# A minibinder for a Bradyrhizobium AMP-binding enzyme domain

The target is an AMP-binding enzyme C-terminal domain-containing protein from Bradyrhizobium.

Target sequence: MTQRMNYRSVTPAAGREKDVIVRGGSAISPIEIERALLSHPLVRDAAVFGAPDPVLGQRVAAVVQLEGGSDEAAIDNILGATREQLADYKVPELLVVVDAVPRNPLGEIDRHALAQLIFGIPAHQRLQ

Starting binder: SKTLLLDIKDPKKFTIDDLRNAVKQMKAQLRREPPSKERDELIAELDKKFEEARGKPDTPAELFQTMIIMMVLVAAFMEQ

Backbone model:
């Protein structure tokens, strides 16, 4: 038995510990950062992930879709607001503005597709 | 802490021309930093990685991954 409530593969553990970004030994929740970005009226969609870094292990990266065009003032405003909500080491160091963040038919962020897009299909070399 | 910003259209259809544009954007941001041997070496390394990517048939995902690797190198430099 042990406890089953789980349809665990569709439940909490999936969204949390497995997706943790480890930057210089600090554990960072991509969900926390996504929420901060999405709270901004100019951010239409966002997905946060760890980019591989040879020194830190990972750095915080985000793909964002904006409600309008991507001008520098809008980006500065978004990042400024994010810095007010988050400790400095959690603020995205890499920001990629995109036309659309990958989503499944239910409208949920498709983290598997995003991981495939970002890391490709490296047989035994992903994040070594 | 600075944020490296790139503007890309569709990551699922990322092309070698998109990578070229991303390298151009990254080099422009590096040129805002004070001149240094380290900066110039990084600019040359970005060009080298781009030429390596151009010389082989890569998928959109592999090209996007190459861009992310380049962005990490630039972010590490700018953090100092």
């Amino acid at each position: 038995m042990t406890q089953r409530m789980n349809y665990r593969s569709v439940t909490p553990a999936a969204g949390r510990e497995k997706d943790v970004i480890v930057r210089g030994g600090s554990a960072i929740s991509p969900i926390e950062i996504e929420r901060a970005l999405l709270s901004h009226p100019l951010v239409r969609d966002a997905a946060v992930f760890g980019a591989p870094d040879p020194v830190l292990g990972q750095r915080v990266a985000a793909v964002v879709q904006l409600e309008g065009g991507s001008d520098e003032a809008a980006i500065d405003n978004i990042l400024g607001a994010t810095r007010e909500q988050l400790a400095d080491y959690k603020v995205p160091e890499l920001l990629v503005v995109v036309d659309a963040v990958p989503r499944n038919p239910l409208g949920e962020i498709d983290r598997h597709a995003l991981a495939q897009l970002i890391f490709g299909i490296p047989a035994h070399q992903r994040l070594q | 802490s600075k944020t490296l910003l790139l503007d890309i259209k569709d990551p699922k259809k990322f092309t070698i021309d998109d990578l070229r544009n991303a390298v151009k954007q990254m080099k422009a941001q590096l040129r805002r930093e004070p001149p240094s041997k380290e900066r110039d070496e990084l600019i040359a390394e970005l060009d080298k990685k781009f030429e390596e990517a151009r010389g082989k048939p890569d998928t959109p995902a592999e090209l996007f991954q190459t861009m992310i690797i380049m962005m990490v190198l630039v972010a590490a430099f700018m953090e100092q």

All structures and binding effects here are computed predictions, not measurements.

## The third helix and the pairing strand

Q: Binder M67, in the third helix, rests against target V96. What happens to affinity when M67I is introduced?

A: Predicted affinity falls sharply, so the starting binder remains the template, the best design so far. The mutant has no reliable pose. Isoleucine branches near the backbone and may lack methionine's flexible reach.

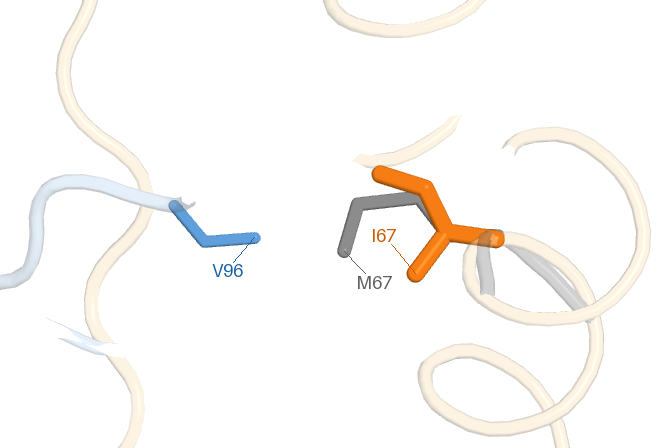
M67I overlaid on the template's pose near target V96, with the old side chain gray, the new one orange and the target blue. Each close-up shows one of several predicted models, with close polar atoms joined by dashes; the text follows the consensus of the predictions, so the two can differ.

Q: Neighboring binder I68 touches target F49 and A51. Could I68V give a tighter hold?

A: No, the predicted hold is looser, and the binding geometry is uncertain. Valine is one carbon smaller and probably fills this hydrophobic patch less well.

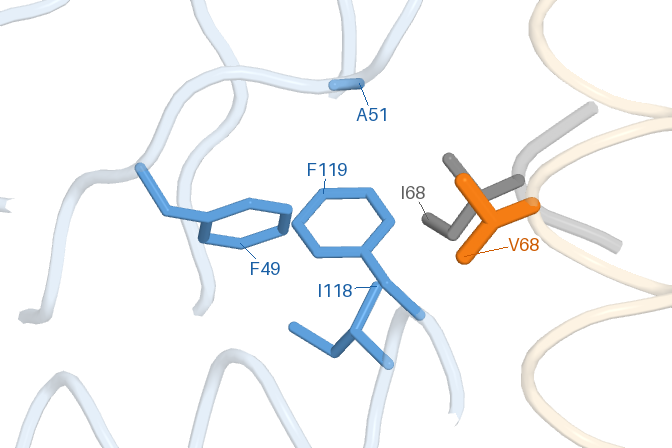
I68V with target F49, A51, I118 and F119.

Q: On the binder's strand, L4 pairs its backbone with target E93 and L95 and touches L94, while binder L6 pairs with target L95 and V97. Binder loop residue K12 meets target P102. How does binding shift, if at all, with L4Y, L6K and K12R?

A: Predicted binding shifts far downward, with no dependable pose. A charged lysine in the paired strand may be costly, but the three effects cannot be separated.

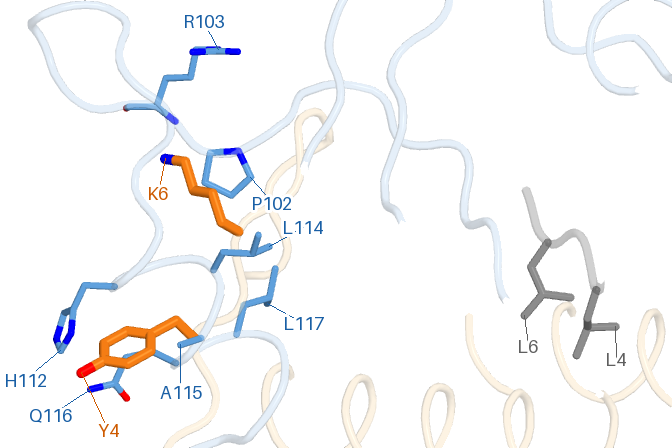
L4Y and L6K overlaid on the template's pose, with target residues including P102, H112 and L117.

Q: Binder A61, in the third helix, grazes target Q116, L117 and G120. Would swapping the template for the A61F mutant improve the design?

A: No, a setback is predicted. The mutant cannot be placed with confidence, and the aromatic ring may need more room than this spot offers.

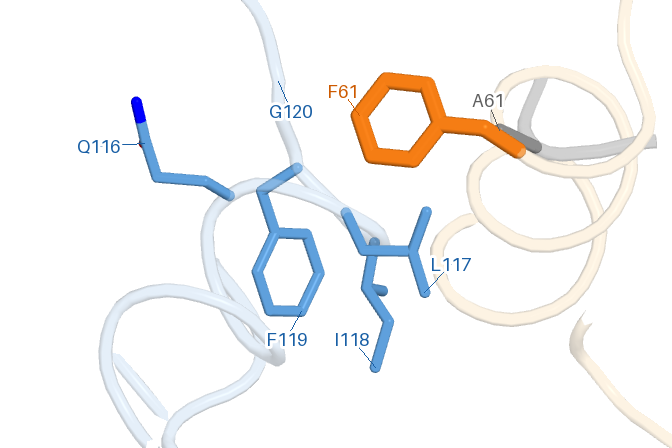
A61F beside target Q116 through G120.

Q: Farther along that helix, binder V72 lies against target D53. Does V72T compromise recognition?

A: Yes, predicted recognition suffers, and the new contacts are uncertain. Threonine is about the size of valine, which suggests that a nonpolar surface is preferred here even beside an aspartate.

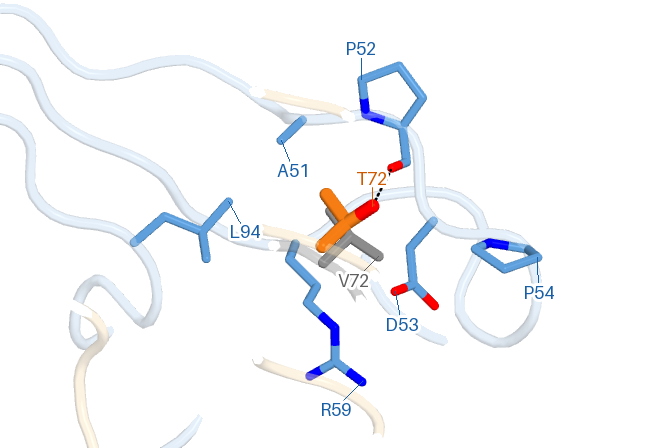
V72T with target A51 through P54, R59 and L94.

Q: Binder strand residue D7 hydrogen-bonds to target S70. What happens to affinity with D7T?

A: Predicted affinity rises greatly, and this mutant becomes the template. T7 only brushes target S70 and V97, so direct contacts do not explain the gain. Threonine's preference for strands may steady the backbone pairing, and removing the charge may also help.

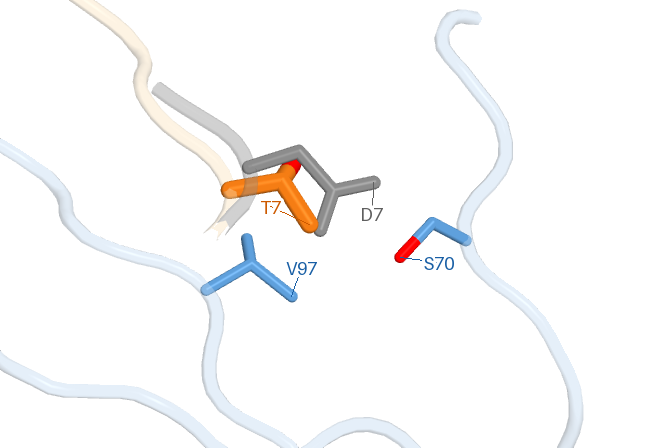
D7T with target S70 and V97.

Q: In this template, binder A61 sits against target L117. Could A61I give a tighter hold?

A: No, the modelled hold is much looser. I61 still touches target L117, and binder T7 gains contact with target V97, so the contacts leave the loss unexplained. Together with A61F, this suggests a need for a small residue, and isoleucine also suits a helix less well than alanine.

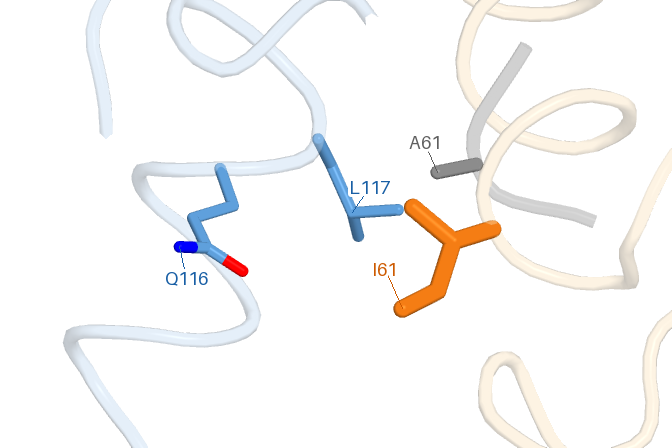
A61I with target Q116 and L117.

Q: Binder I69, in the third helix, has no consistent target contact. How does binding shift, if at all, with I69A?

A: Predicted binding shifts upward, and I69A joins the template. A69 makes no steady contact either, and binder I68 loses its contact with target A51. The benefit may be indirect, perhaps through alanine's strong helix preference.

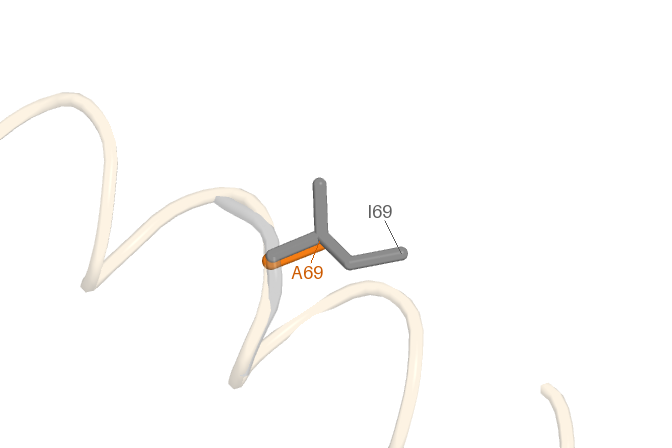
I69A, with no target residue near enough to draw.

## The loops and the strand edge

Q: Binder L4 pairs with target E93 and L95, binder loop residue T59 has no stable contact, and binder helix residue Q65 touches target I118. Would swapping the template for a mutant with L4W, T59V and Q65F be an improvement?

A: No, a large setback is predicted, without a trustworthy pose. The new aromatic rings could crowd the interface, though no single mutation can be blamed.

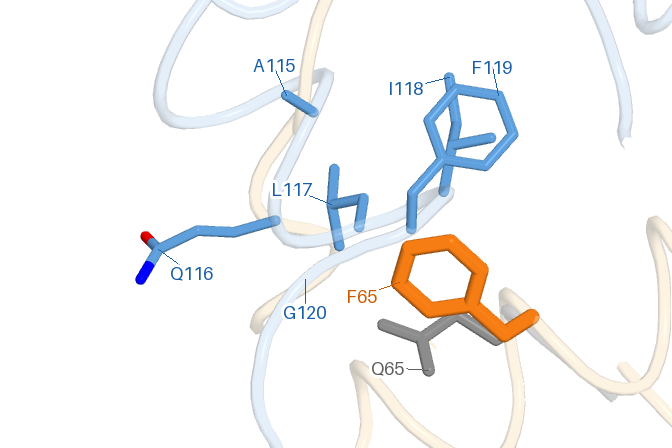
Q65F overlaid on the template's pose beside target A115 through G120.

Q: Binder loop residue D58 makes no lasting target contact. Does D58L compromise recognition?

A: No, predicted recognition is essentially unaffected, and the template stays. L58 also has no steady partner, which probably explains why losing the charge matters little.

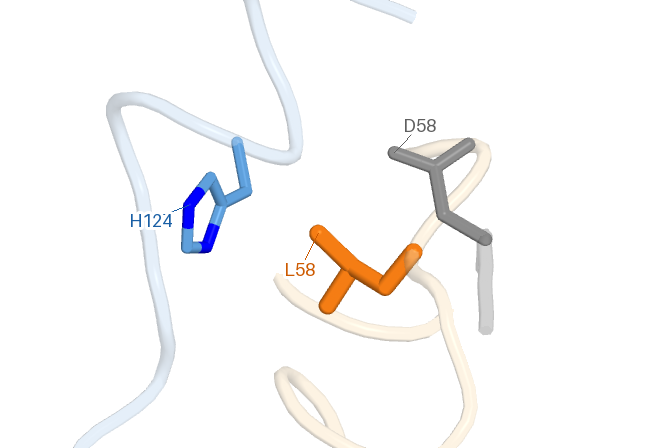
D58L with target H124.

Q: Binder strand residue L5 nestles against target I75 and L95. What happens to affinity with L5I?

A: Predicted affinity rises, and L5I is carried forward. I5 keeps both contacts and adds target L79. Its shape probably fits this hydrophobic cluster better, and its branching favors a strand.

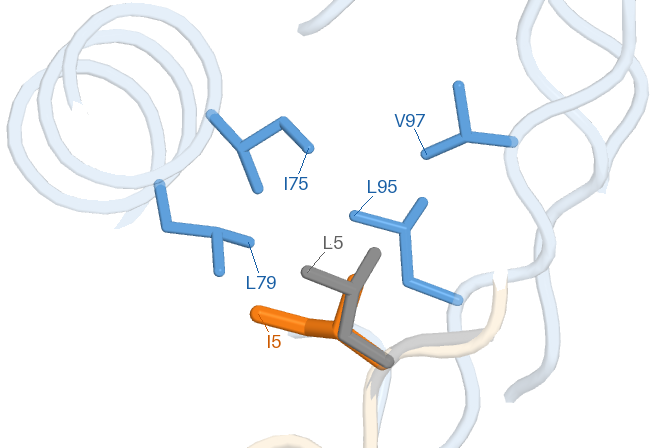
L5I with target I75, L79, L95 and V97.

Q: Binder loop residue K9 forms a backbone hydrogen bond with target D99. Could K9R give a tighter hold?

A: No, the predicted hold stays similar, and K9 is retained. R9 makes the same bond, as expected for an interaction that uses only main-chain atoms.

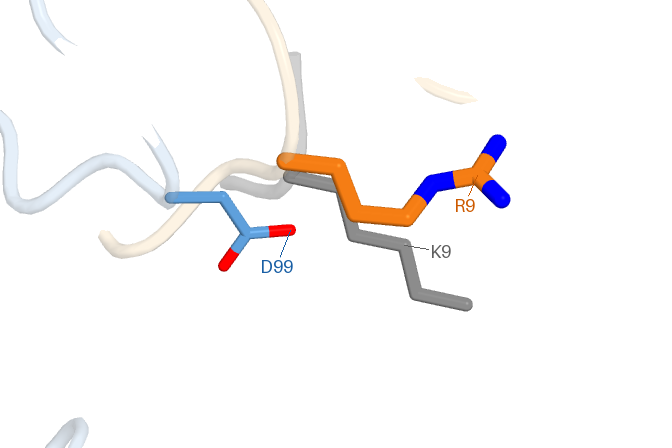
K9R with target D99.

## The helix face and the interface rim

Q: Binder A75, in the third helix, skims target R59 and L94. How does binding shift, if at all, with A75E?

A: Predicted binding hardly shifts, and A75 stays. E75 presses against target R59, E93 and L94, where repulsion from E93 may offset the added packing. Elsewhere, binder K12 reaches target A113 and binder Q65 bonds to the backbone of target I118, while binder K9 loses its bond to target D99.

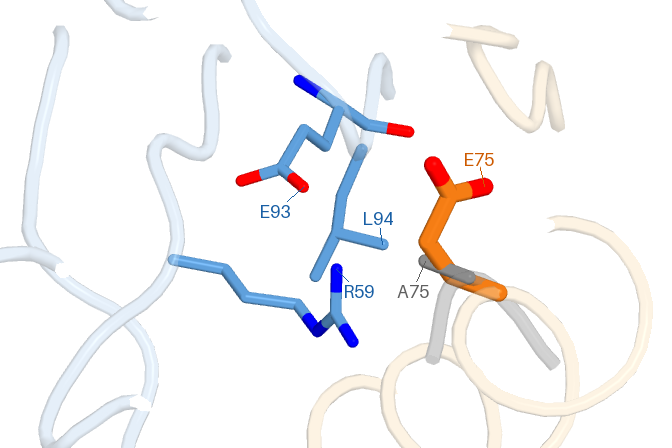
A75E with target R59, E93 and L94.

Q: Binder helix residue F64 leans on target L117. Would swapping the template for the F64M mutant improve the design?

A: No, the predicted change is lateral, so F64 remains. M64 only grazes target L117 and I118, and binder K12 replaces binder P11 against L117. The aromatic ring seems dispensable when another hydrophobic side chain takes its place.

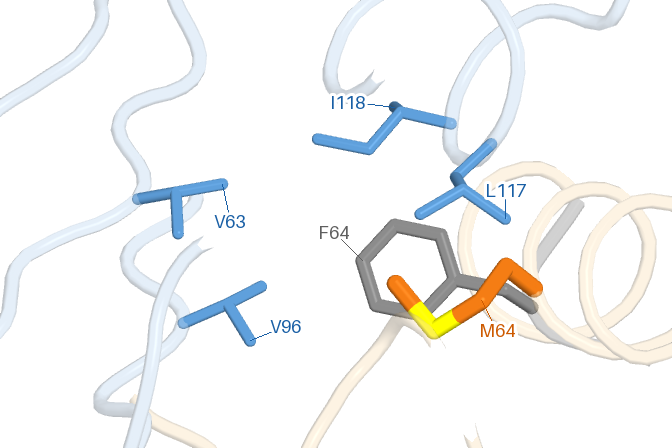
F64M with target V63, V96, L117 and I118.

Q: Binder I5 contacts target I75, L79 and L95, and binder K12 meets target P102. Binder Q65 touches target I118 and bonds to the backbone of L117. Do I5Q, K12M and Q65A together compromise recognition?

A: Yes, predicted recognition is severely compromised, and no convincing pose emerges. Polar glutamine in a hydrophobic cluster is a plausible cause, as is losing the Q65 contacts, but none of these mutations is tested alone.

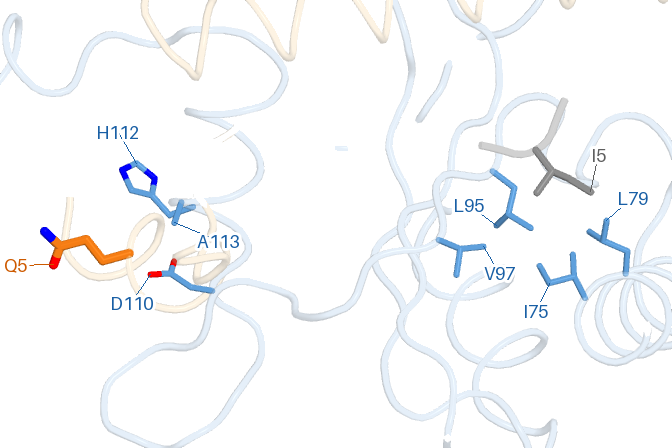
I5Q overlaid on the template's pose, with target residues including I75, L79, L95 and V97.

Q: Binder strand residue T7 lightly touches target S70 and V97. What happens to affinity with T7I?

A: Predicted affinity holds steady, and T7 is kept. I7 packs against target S70 and I75, but binder K9 loses its bond to target D99 and binder A61 loses contact with target L117. Threonine and isoleucine are both uncharged and beta-branched, which may be their shared advantage over aspartate.

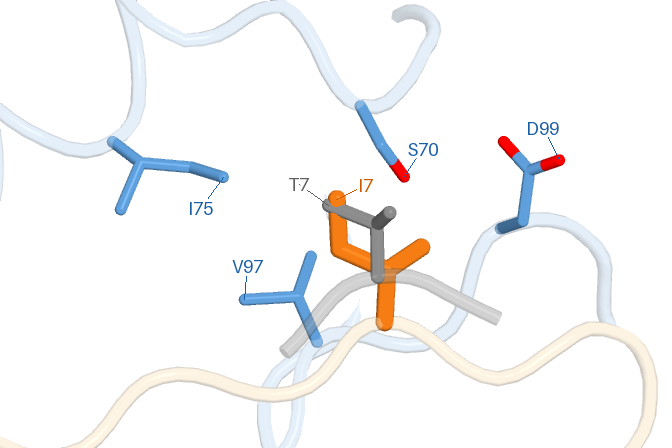
T7I with target S70, I75, V97 and D99.

Q: Binder K12 touches target P102, and binder D58 has no steady partner. At the third helix's end, binder E79 forms salt bridges with target R23 and R59 but lies near the like-charged E93. Could K12Q, D58L and E79N give a tighter hold?

A: Yes, a tighter hold is predicted, and all three enter the template. Q12 still touches target P102, L58 remains unengaged, and N79 trades the salt bridges for a hydrogen bond to target E93. Relief of charge repulsion may contribute, but E79N is not isolated. D58L alone makes little difference in an earlier template.

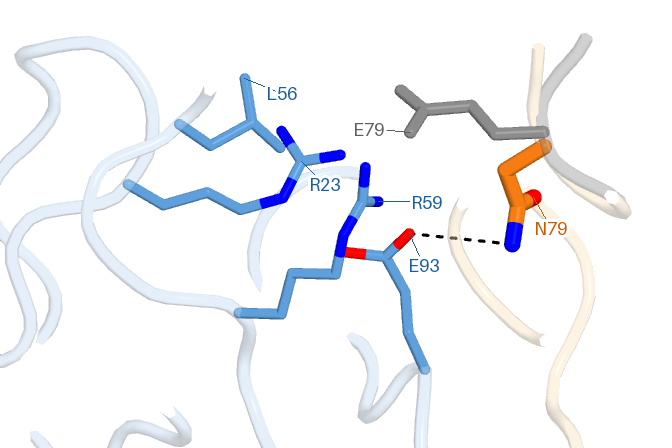
E79N with target R23, L56, R59 and E93.

Q: Binder I68 now rests on target F49. How does binding shift, if at all, with I68W?

A: Predicted binding does not shift appreciably, and I68 stays. W68 spreads across target F49, A61, V63, L94, V96 and I118, while binder A75 and N79 gain packing against target L94 and E93, respectively. However, binder P11 loses target L117 and binder M67 loses target V96, so the gains and losses may cancel.

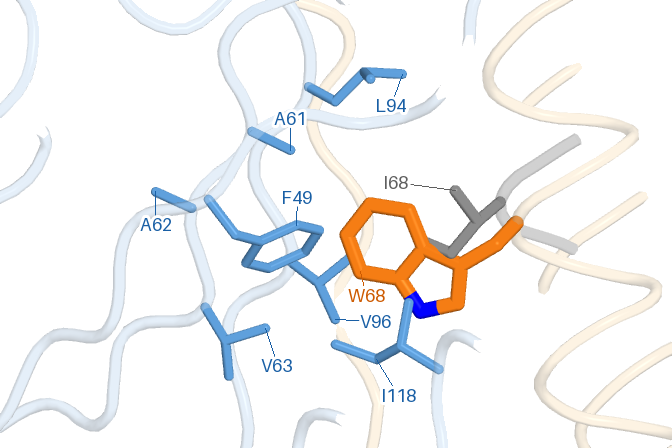
I68W with target residues including F49, V63, L94, V96 and I118.

Q: Binder loop residue Q12 touches target P102. Would swapping the template for the Q12A mutant be an improvement?

A: No, a lateral change is predicted, and Q12 is retained. A12 loses target P102 and only brushes L117, suggesting that the P102 contact contributes little.

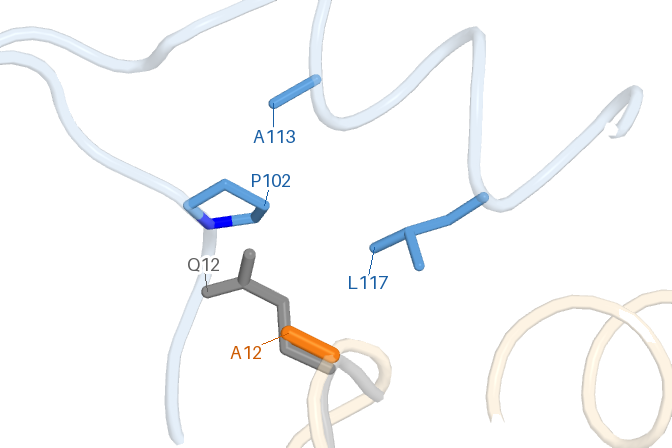
Q12A with target P102, A113 and L117.

## The whole interface

The best design carries L5I, D7T, K12Q, D58L, I69A and E79N. It has a confidently modelled interface and is predicted to bind far better than the starting binder.

Final binder: SKTLILTIKDPQKFTIDDLRNAVKQMKAQLRREPPSKERDELIAELDKKFEEARGKPLTPAELFQTMIAMMVLVAAFMNQ

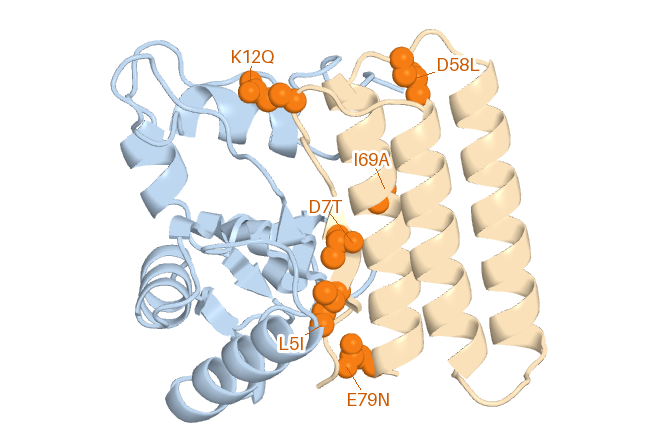
The final complex, with the target pale blue, the binder pale orange and side chains that differ from the start as orange spheres.

The predictions favor a binder whose backbone at L4, L6, I8 and K9 pairs along target E93 through A100. Binder position 5 does best with isoleucine against target I75, L79 and L95, and position 7 with an uncharged, beta-branched residue.

On the binder's third helix, they favor alanine at 61 and 69 and a hydrophobic face at 64, 67, 68, 71 and 72, covering target L117, V96, F49, L94 and D53. Methionine is preferred to isoleucine at binder position 67, while 64 accepts phenylalanine or methionine and 68 accepts isoleucine or tryptophan. A neutral amide at 79, near target E93, is supported only in combination. The single substitutions tried at binder loop positions 9, 12 and 58 matter little.

In the binder, the predictions disfavor aspartate at 7, bulk at 61, valine at 68 and threonine at 72. They also warn against the combinations that put an aromatic ring at 4, lysine at 6 or glutamine at 5. Extra contacts alone do not guarantee better predicted binding.